# Nanobody substitutions against a SleB domain-containing cell wall hydrolase

The target was a cell wall hydrolase SleB domain-containing protein from Sphingomonadaceae.

Target sequence: MQSAIDAPSTVDQAQVECMAKVIIHEAGNQPRLGRAAVAQVIRARTQDSRFATKPCAVVRQPGQFFNVDAYNPPRDTDQWREAVAIATQVLNGEGDNPVPGALFFHAASSPMKGRTKVGRIEGHVFYR

Starting nanobody, numbered sequentially along the chain: EVQLVESGGGLVQAGGSLRLSCVASGITIGSRSMAWYRQPPGNERDWVATISSGLTNYADSVKGRFTVSRDNAKNTLYLQMNSLEPEDTATYYCWDGRKQIWGQGTLVTVSS

A model of the two together, with the target as the first chain:
Amino acid sequence: MQSAIDAPSTVDQAQVECMAKVIIHEAGNQPRLGRAAVAQVIRARTQDSRFATKPCAVVRQPGQFFNVDAYNPPRDTDQWREAVAIATQVLNGEGDNPVPGALFFHAASSPMKGRTKVGRIEGHVFYR
Amino acid sequence: EVQLVESGGGLVQAGGSLRLSCVASGITIGSRSMAWYRQPPGNERDWVATISSGLTNYADSVKGRFTVSRDNAKNTLYLQMNSLEPEDTATYYCWDGRKQIWGQGTLVTVSS
């Protein structure tokens, strides 16, 4: 019988890892709220029929992000640990969502045309 | 039981001001993300403003006229609405970003 101390995460760790890489790559220099917002965009996409249904697949969609499989940030860092914590909370449905309905984000210096802005957090503007 | 209860709506002349309140119970609002939305008659619900830990964001149509704030001691979210226009007429809703729940709404009517 598995003890409560050893209870596993309710989310697939491979999916958490893909999301954590995106958090660091896209928002590593942003405040925690902005990093959470990026994670929430990925989660929201998994629930939208225009996108893939798993975080790793969403991140791998052509033209959307970077090559996640070639990106290997240092794992023994506070940055990695916090990115994993954010990703885990978001995928468990426990994370705060500061950008409700957002499916896109861009640098504030390069705004998207033709989409509804739902918020800005420092260097990113979020859209639905 | 978690509830968000809005109040402070009413009829106001164009150029006037109102302050909306959203009292939360069953949760502590603290630093969690919370938002105001509005639903104009016959239209969909539109985002108005969000308050998060140390940050506020506003829809372009209300920026400079509306201010979102909160009072943690009263567990209450506020929307101060100044320089009201007839286009601000809507039912205003409070929204909690962690539980993703809505209040019942409070009607604001801005007459010209």
């Amino acid at each position: 019988m598995q003890s409560a101390i050893d209870a596993p995460s309710t989310v697939d760790q491979a999916q958490v890892e893909c999301m954590a890489k995106v958090i660091i790559h896209e928002a590593g220099n942003q405040p925690r709220l902005g990093r959470a917002a990026v994670a929430q965009v990925i989660r929201a996409r998994t629930q939208d029929s225009r996108f893939a249904t798993k975080p790793c697949a969403v991140v791998r969609q052509p033209g959307q992000f970077f090559n996640v499989d070639a990106y290997n940030p240092p794992r023994d860092t506070d940055q990695w640990r916090e990115a994993v914590a954010i990703a885990t909370q978001v995928l468990n449905g426990e994370g705060d969502n500061p950008v409700p309905g957002a499916l896109f984000f861009h640098a504030a210096s390069s705004p998207m045309k033709g989409r509804t802005k739902v918020g800005r957090i420092e260097g990113h503007v979020f859209y639905r | 039981e978690v509830q968000l209860v809005e109040s402070g709506g009413g009829l106001v002349q164009a150029g006037g001001s109102l302050r909306l309140s959203c009292v939360a119970s069953g949760i502590t609002i603290g630093s969690r993300s919370m938002a105001w939305y509005r639903q104009p008659p016959g239209n969909e619900r539109d985002w108005v403003a969000t308050i998060s830990s140390g940050l506020t964001n506003y829809a372009d149509s209300v920026k400079g006229r509306f201010t979102v704030s909160r009072d943690n001691a009263k567990n209450t979210l506020y929307l101060q609405m100044n320089s009201l226009e007839p286009e601000d007429t809507a039912t205003y809703y409070c929204w909690d970003g962690r539980k993703q729940i809505w209040g019942q709404g409070t009607l604001v009517t801005v007459s010209s």

All structures and binding effects here were computed by a model, and none was measured.

## Small residues in the CDRs

The first mutant carried S52D in CDR2, where the binder's Ser52 rested against the target's Leu33. It ranked far lower than the starting design, and the model could not place it reliably. A carboxylate is costly to strip of water, so it was probably a poor neighbour for leucine.

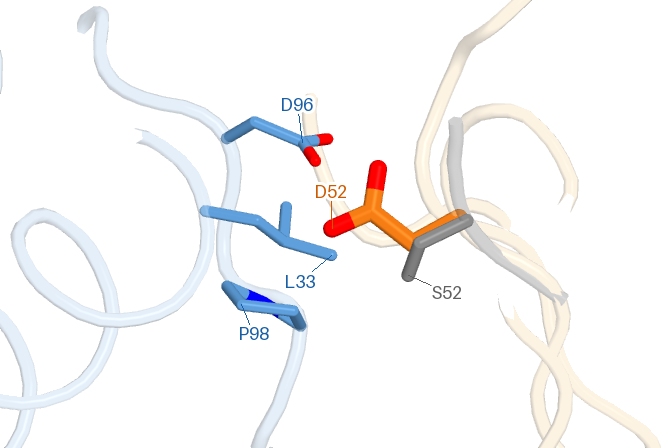
S52D overlaid on the earlier pose near target Leu33, Asp96 and Pro98, with the old side chain gray, the new one orange and target residues blue. In every panel, a dashed line is a polar contact in that particular model; the description keeps to bonds found in a majority of the models.

G97I replaced a CDR3 glycine that lightly brushed the target's loop at Gly95, Asp96 and Asn97. This mutant was much less likely to bind, by the model, and had no dependable pose. Glycine allows close approach and unusual backbone angles, and a branched side chain could have prevented either.

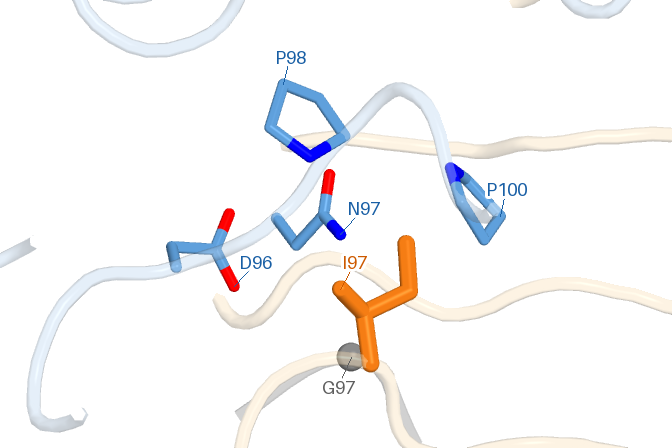
G97I overlaid on the earlier pose, with target Asp96, Asn97, Pro98 and Pro100.

In CDR1, S33Y changed a serine that lay against the target's Pro98 and hydrogen-bonded to its Asp96 through both backbone and side chain. The substitution was expected to reduce affinity sharply. No clear binding mode emerged, perhaps because tyrosine was too large and held its hydroxyl too far out to replace serine's. The starting design remained the incumbent, the best so far.

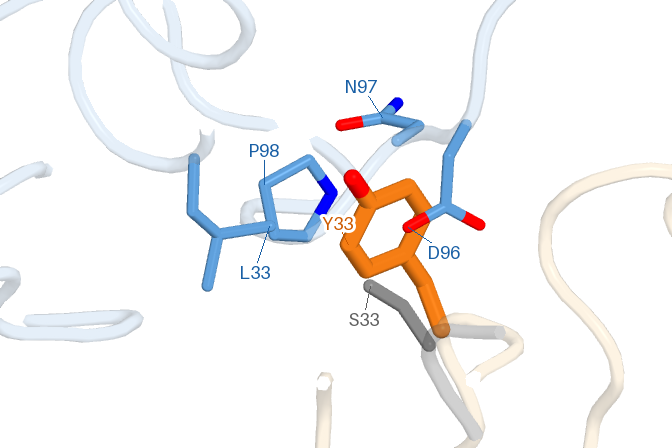
S33Y overlaid on the earlier pose, with target Leu33, Asp96, Asn97 and Pro98.

## CDR2 and the neighbouring loops

S52Y and N57A came together. The binder's Ser52 had touched target Leu33, while Asn57 had lain along the target's strand at Gly119 and Arg120, hydrogen-bonding to the Arg120 backbone. The double mutant ranked far higher and became the incumbent.

Tyr52 contacted both Leu33 and Ile121 of the target, whereas Ala57 only grazed Arg120. In the binder's framework, Glu44 gained a salt bridge and Arg45 a backbone hydrogen bond, both with target Arg128. The binder's Ser33 traded its Asp96 and Pro98 contacts for Leu33. An aromatic ring plausibly suited the two aliphatic target residues, but this comparison could not divide the credit between the substitutions.

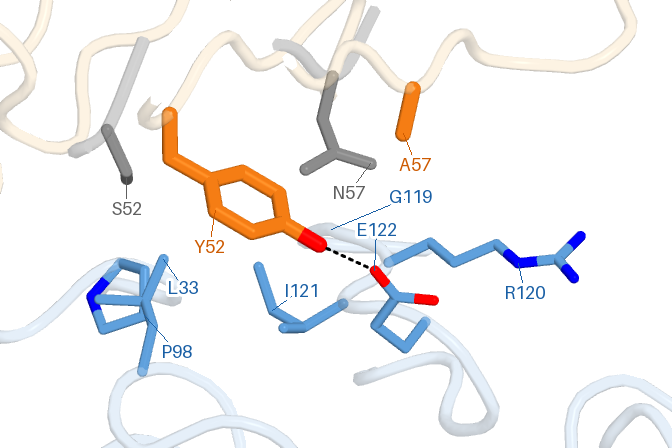
S52Y and N57A, with target Leu33, Gly119, Arg120 and Ile121.

Y52G then removed the ring that lay against target Leu33 and Ile121. The mutant scored far below the incumbent. Gly52 kept only a faint contact with Leu33, suggesting that this design relied on the tyrosine to cover that hydrophobic surface, although glycine may also have loosened the loop.

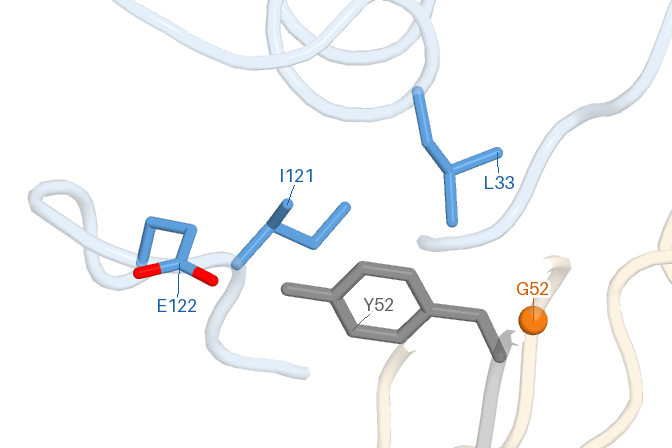
Y52G, with target Leu33, Ile121 and Glu122.

The next mutant combined L55R and G97R. The binder's Leu55 had just reached target Glu122, and its Gly97 had formed a backbone-to-backbone hydrogen bond with target Asn97. The pair ranked far lower, with no trustworthy pose. Arginine at 97 may have crowded the backbone pairing, though the effect of L55R could not be separated out.

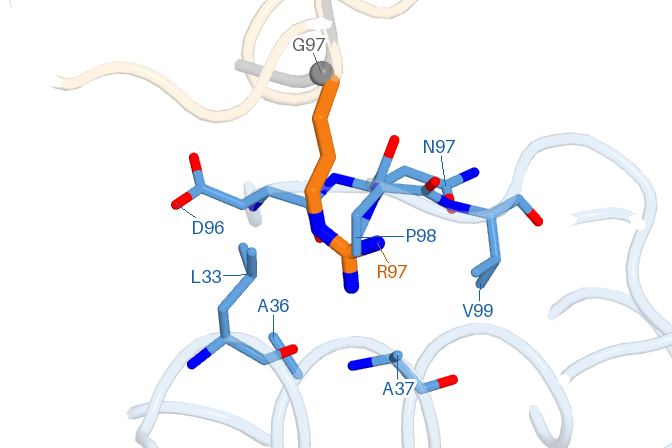
G97R from the double mutant overlaid on the earlier pose, with target Leu33, Asp96, Asn97 and Pro98.

R32Y altered a CDR1 arginine that had no consistent contact with the target. By the model, binding became much less likely. The mutant could not be docked with confidence, and the contacts offered no explanation.

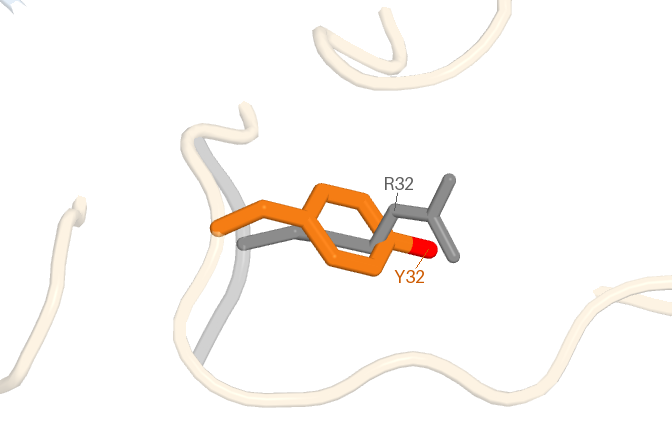
R32Y overlaid on the earlier pose, with no target residue close enough to draw.

With A57Y, a large side chain replaced the alanine that skimmed target Arg120. This was expected to enhance affinity, and the mutant became the incumbent. Tyr57 lay against the target's Ile121 and Glu122, probably covering surface that alanine could not reach.

Elsewhere, the binder's Ser33 left Leu33 for Asp96, regaining its backbone hydrogen bond, and Glu44 gained a hydrogen bond to target Thr116. A salt bridge between binder Asp60 and target Lys117 was lost.

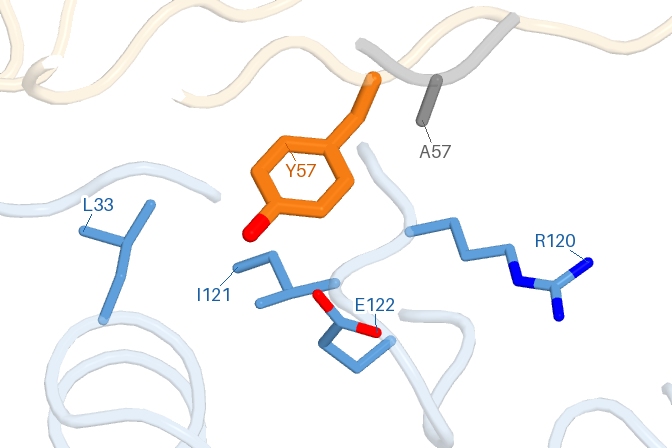
A57Y, with target Leu33, Arg120, Ile121 and Glu122.

## CDR3 and the CDR2 tyrosines

Q100S shortened a CDR3 glutamine that leaned on target Asn97 and hydrogen-bonded to it. The mutant scored well below the incumbent, and its placement was uncertain. Serine is also polar, but it likely lacked the reach to stand in for glutamine's amide.

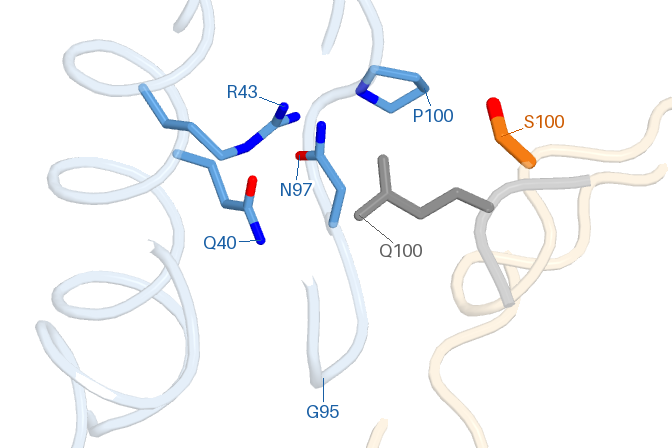
Q100S, with target Gln40, Arg43 and Asn97.

Y52V put a smaller hydrophobic residue in place of the tyrosine resting on target Leu33. A large drop in affinity was predicted, and the model found no convincing pose. Hydrophobicity alone seemed insufficient, since valine offers neither the length nor the flat face of a ring.

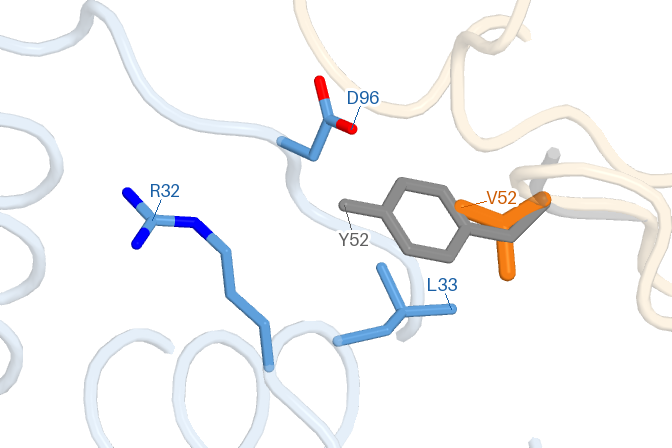
Y52V overlaid on the earlier pose, with target Arg32, Leu33 and Asp96.

G97E changed the glycine whose backbone paired with target Asn97. It ranked much lower and gave no reliable complex. Repulsion from target Asp96 was possible, but isoleucine had also fared badly here, making a lack of room or backbone freedom the simpler inference.

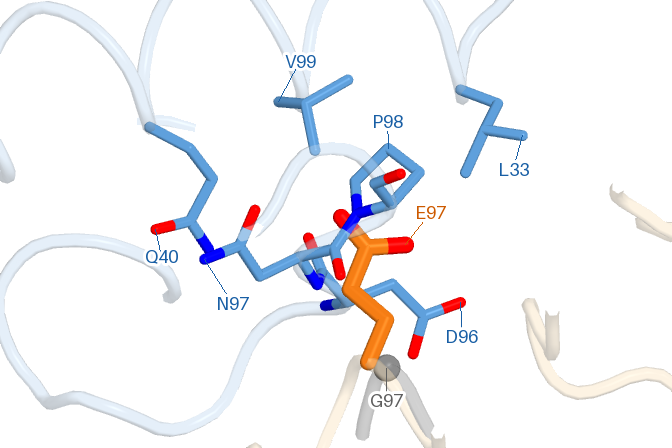
G97E overlaid on the earlier pose, with target Gln40, Asp96, Asn97 and Pro98.

Y57R exchanged the ring lying on target Ile121 and Glu122 for a positive charge. The model rated this mutant far less likely to bind and left its orientation unresolved. Arginine could in principle have paired with Glu122, but it may have covered Ile121 poorly or been repelled by the target's Arg120.

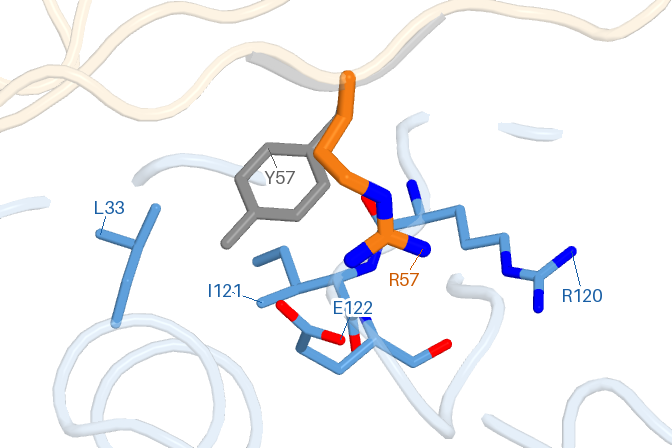
Y57R overlaid on the earlier pose, with target Arg120, Ile121 and Glu122.

## CDR1, position 52 and CDR3

R32Y was tried again, now with Tyr57 present and the binder's Arg32 making marginal contact with target Asp96. This time it scored above the incumbent and was carried forward.

Tyr32 settled against Asp96. The binder's Ser33 exchanged its close packing with Asp96 for a side-chain hydrogen bond to it and touched Leu33 again. Tyr57 gained a hydrogen bond to target Glu122, while the binder's Arg98 lost a salt bridge with Asp96. The two R32Y mutants differed only at position 57, so the benefit apparently depended on how the rest of the binder sat.

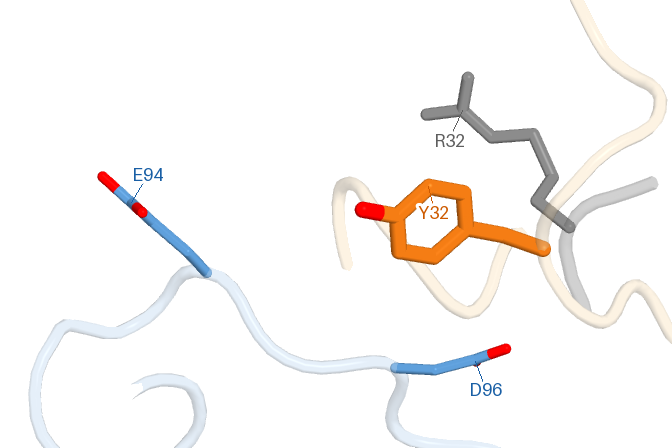
R32Y, with target Glu94 and Asp96.

Y52V was also repeated in the new background, where Tyr52 still rested on target Leu33. It ranked far lower. Val52 did touch Leu33, but the binder shifted and its Tyr32 lost contact with Asp96. The larger ring therefore seemed to help set the position of the whole binder.

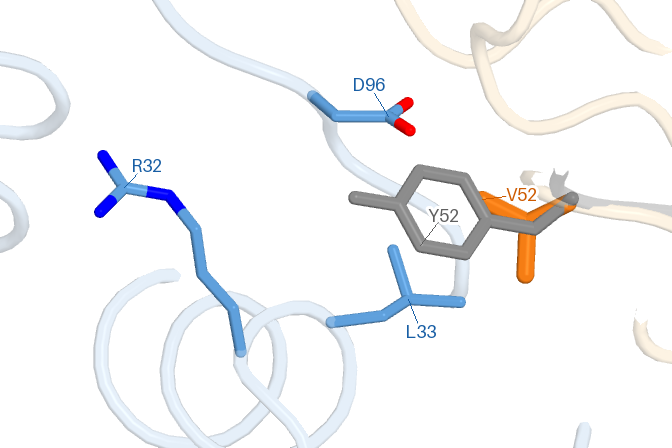
Y52V, with target Arg32, Leu33 and Asp96.

W95I replaced a CDR3 tryptophan that lay against the target's Asn97 and Pro100 and hydrogen-bonded to the Asn97 backbone. The expected loss of affinity was large. Ile95 kept only the Pro100 contact. The binder's Gln100 picked up a bond to the Asn97 backbone but lost one to target Arg43, and Tyr57 lost its bond to Glu122. Tryptophan likely fitted because it combines a broad ring with an NH donor, both of which isoleucine lacks.

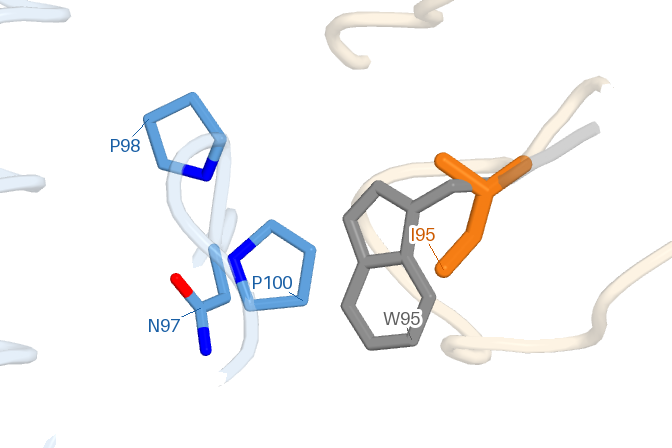
W95I, with target Asn97, Pro98 and Pro100.

Y32G removed the CDR1 ring that sat against target Asp96. The mutant ranked about level with the incumbent, which was kept. Gly32 hardly reached Asp96, and the binder's Gln100 lost its hydrogen bonds to target Arg43 and Asn97. The ring's contact thus appeared dispensable, and the earlier gain may have owed more to removing arginine. The contacts did not explain why losing the Gln100 bonds cost so little.

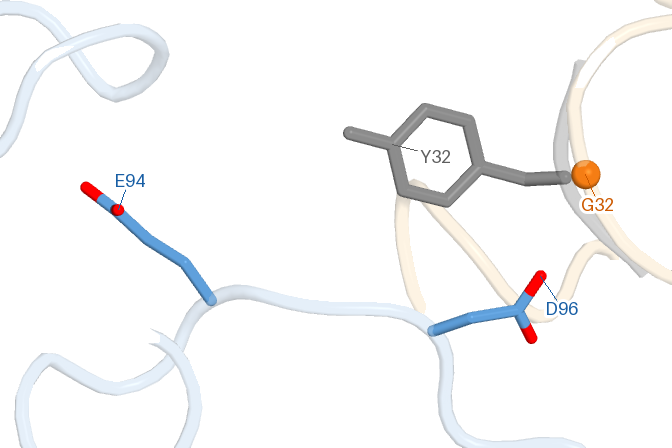
Y32G, with target Glu94 and Asp96.

G97R was next tested alone, at the glycine still paired with the backbone of target Asn97. It scored far below the incumbent, without a settled pose. Hydrophobic, acidic and basic replacements had now all fared badly, which pointed to glycine's size or flexibility as the requirement.

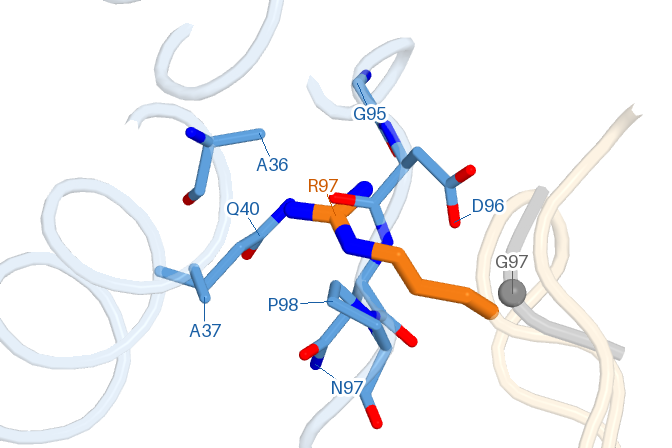
G97R overlaid on the earlier pose, with target Gln40, Asp96, Asn97 and Pro98.

Q100T substituted the glutamine that lay against target Asn97 and hydrogen-bonded to both it and Arg43. Binding was much less likely, by the model. The pose moved, and Thr100 made no lasting target contact. As with serine, the side chain was probably too short, though the Y32G result cautioned against blaming lost hydrogen bonds alone.

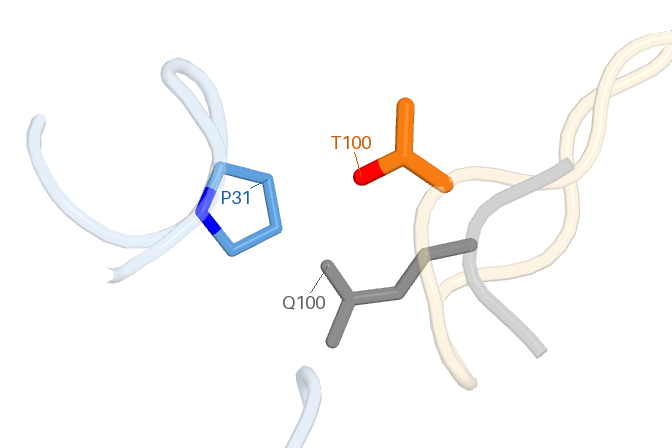
Q100T, with the earlier binder overlaid on the new pose and target Pro31 drawn.

## The whole interface

The best design carried R32Y, S52Y and N57Y. It ranked far higher than the starting nanobody, and its interface was predicted with confidence.

Final sequence: EVQLVESGGGLVQAGGSLRLSCVASGITIGSYSMAWYRQPPGNERDWVATIYSGLTYYADSVKGRFTVSRDNAKNTLYLQMNSLEPEDTATYYCWDGRKQIWGQGTLVTVSS

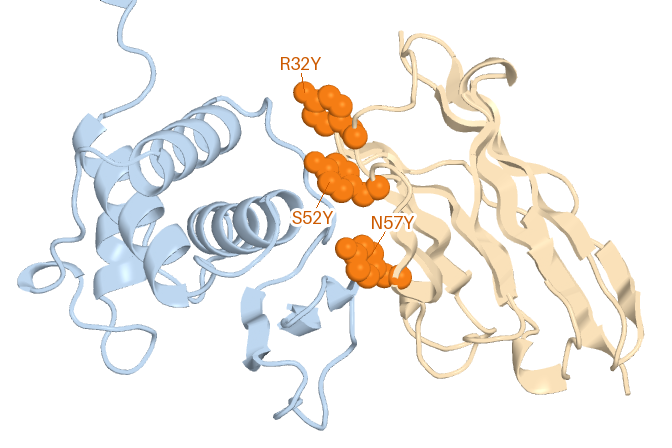
The final complex, with the target pale blue, the binder pale orange and side chains that differ from the start as orange spheres.

The predictions favored aromatic residues in CDR2, with Tyr52 against the target's Leu33 and Tyr57 across its Ile121 and Glu122. They disfavored aspartate, glycine and valine at 52, and arginine at 57.

Along the target's loop from Asp96 to Pro100, they favored a small polar Ser33 for Asp96, Trp95 for Asn97 and Pro100, and Gly97 for backbone pairing with Asn97. Binder position 100 was best served by the long polar side chain of glutamine, reaching target Arg43 and Asn97. Bulk at 33 or 97 and shorter side chains at 95 or 100 were the changes to avoid. With Tyr57 present, position 32 did about equally well with tyrosine or glycine.

The binder's framework completed the modelled interface. Tyr37, Trp47 and Trp102 together covered target Pro100 and the strand from Val118 to Arg120, Glu44 and Arg45 engaged Arg128, and Glu44 also bonded to Thr116. These positions were never varied, so their side-chain preferences remained untested.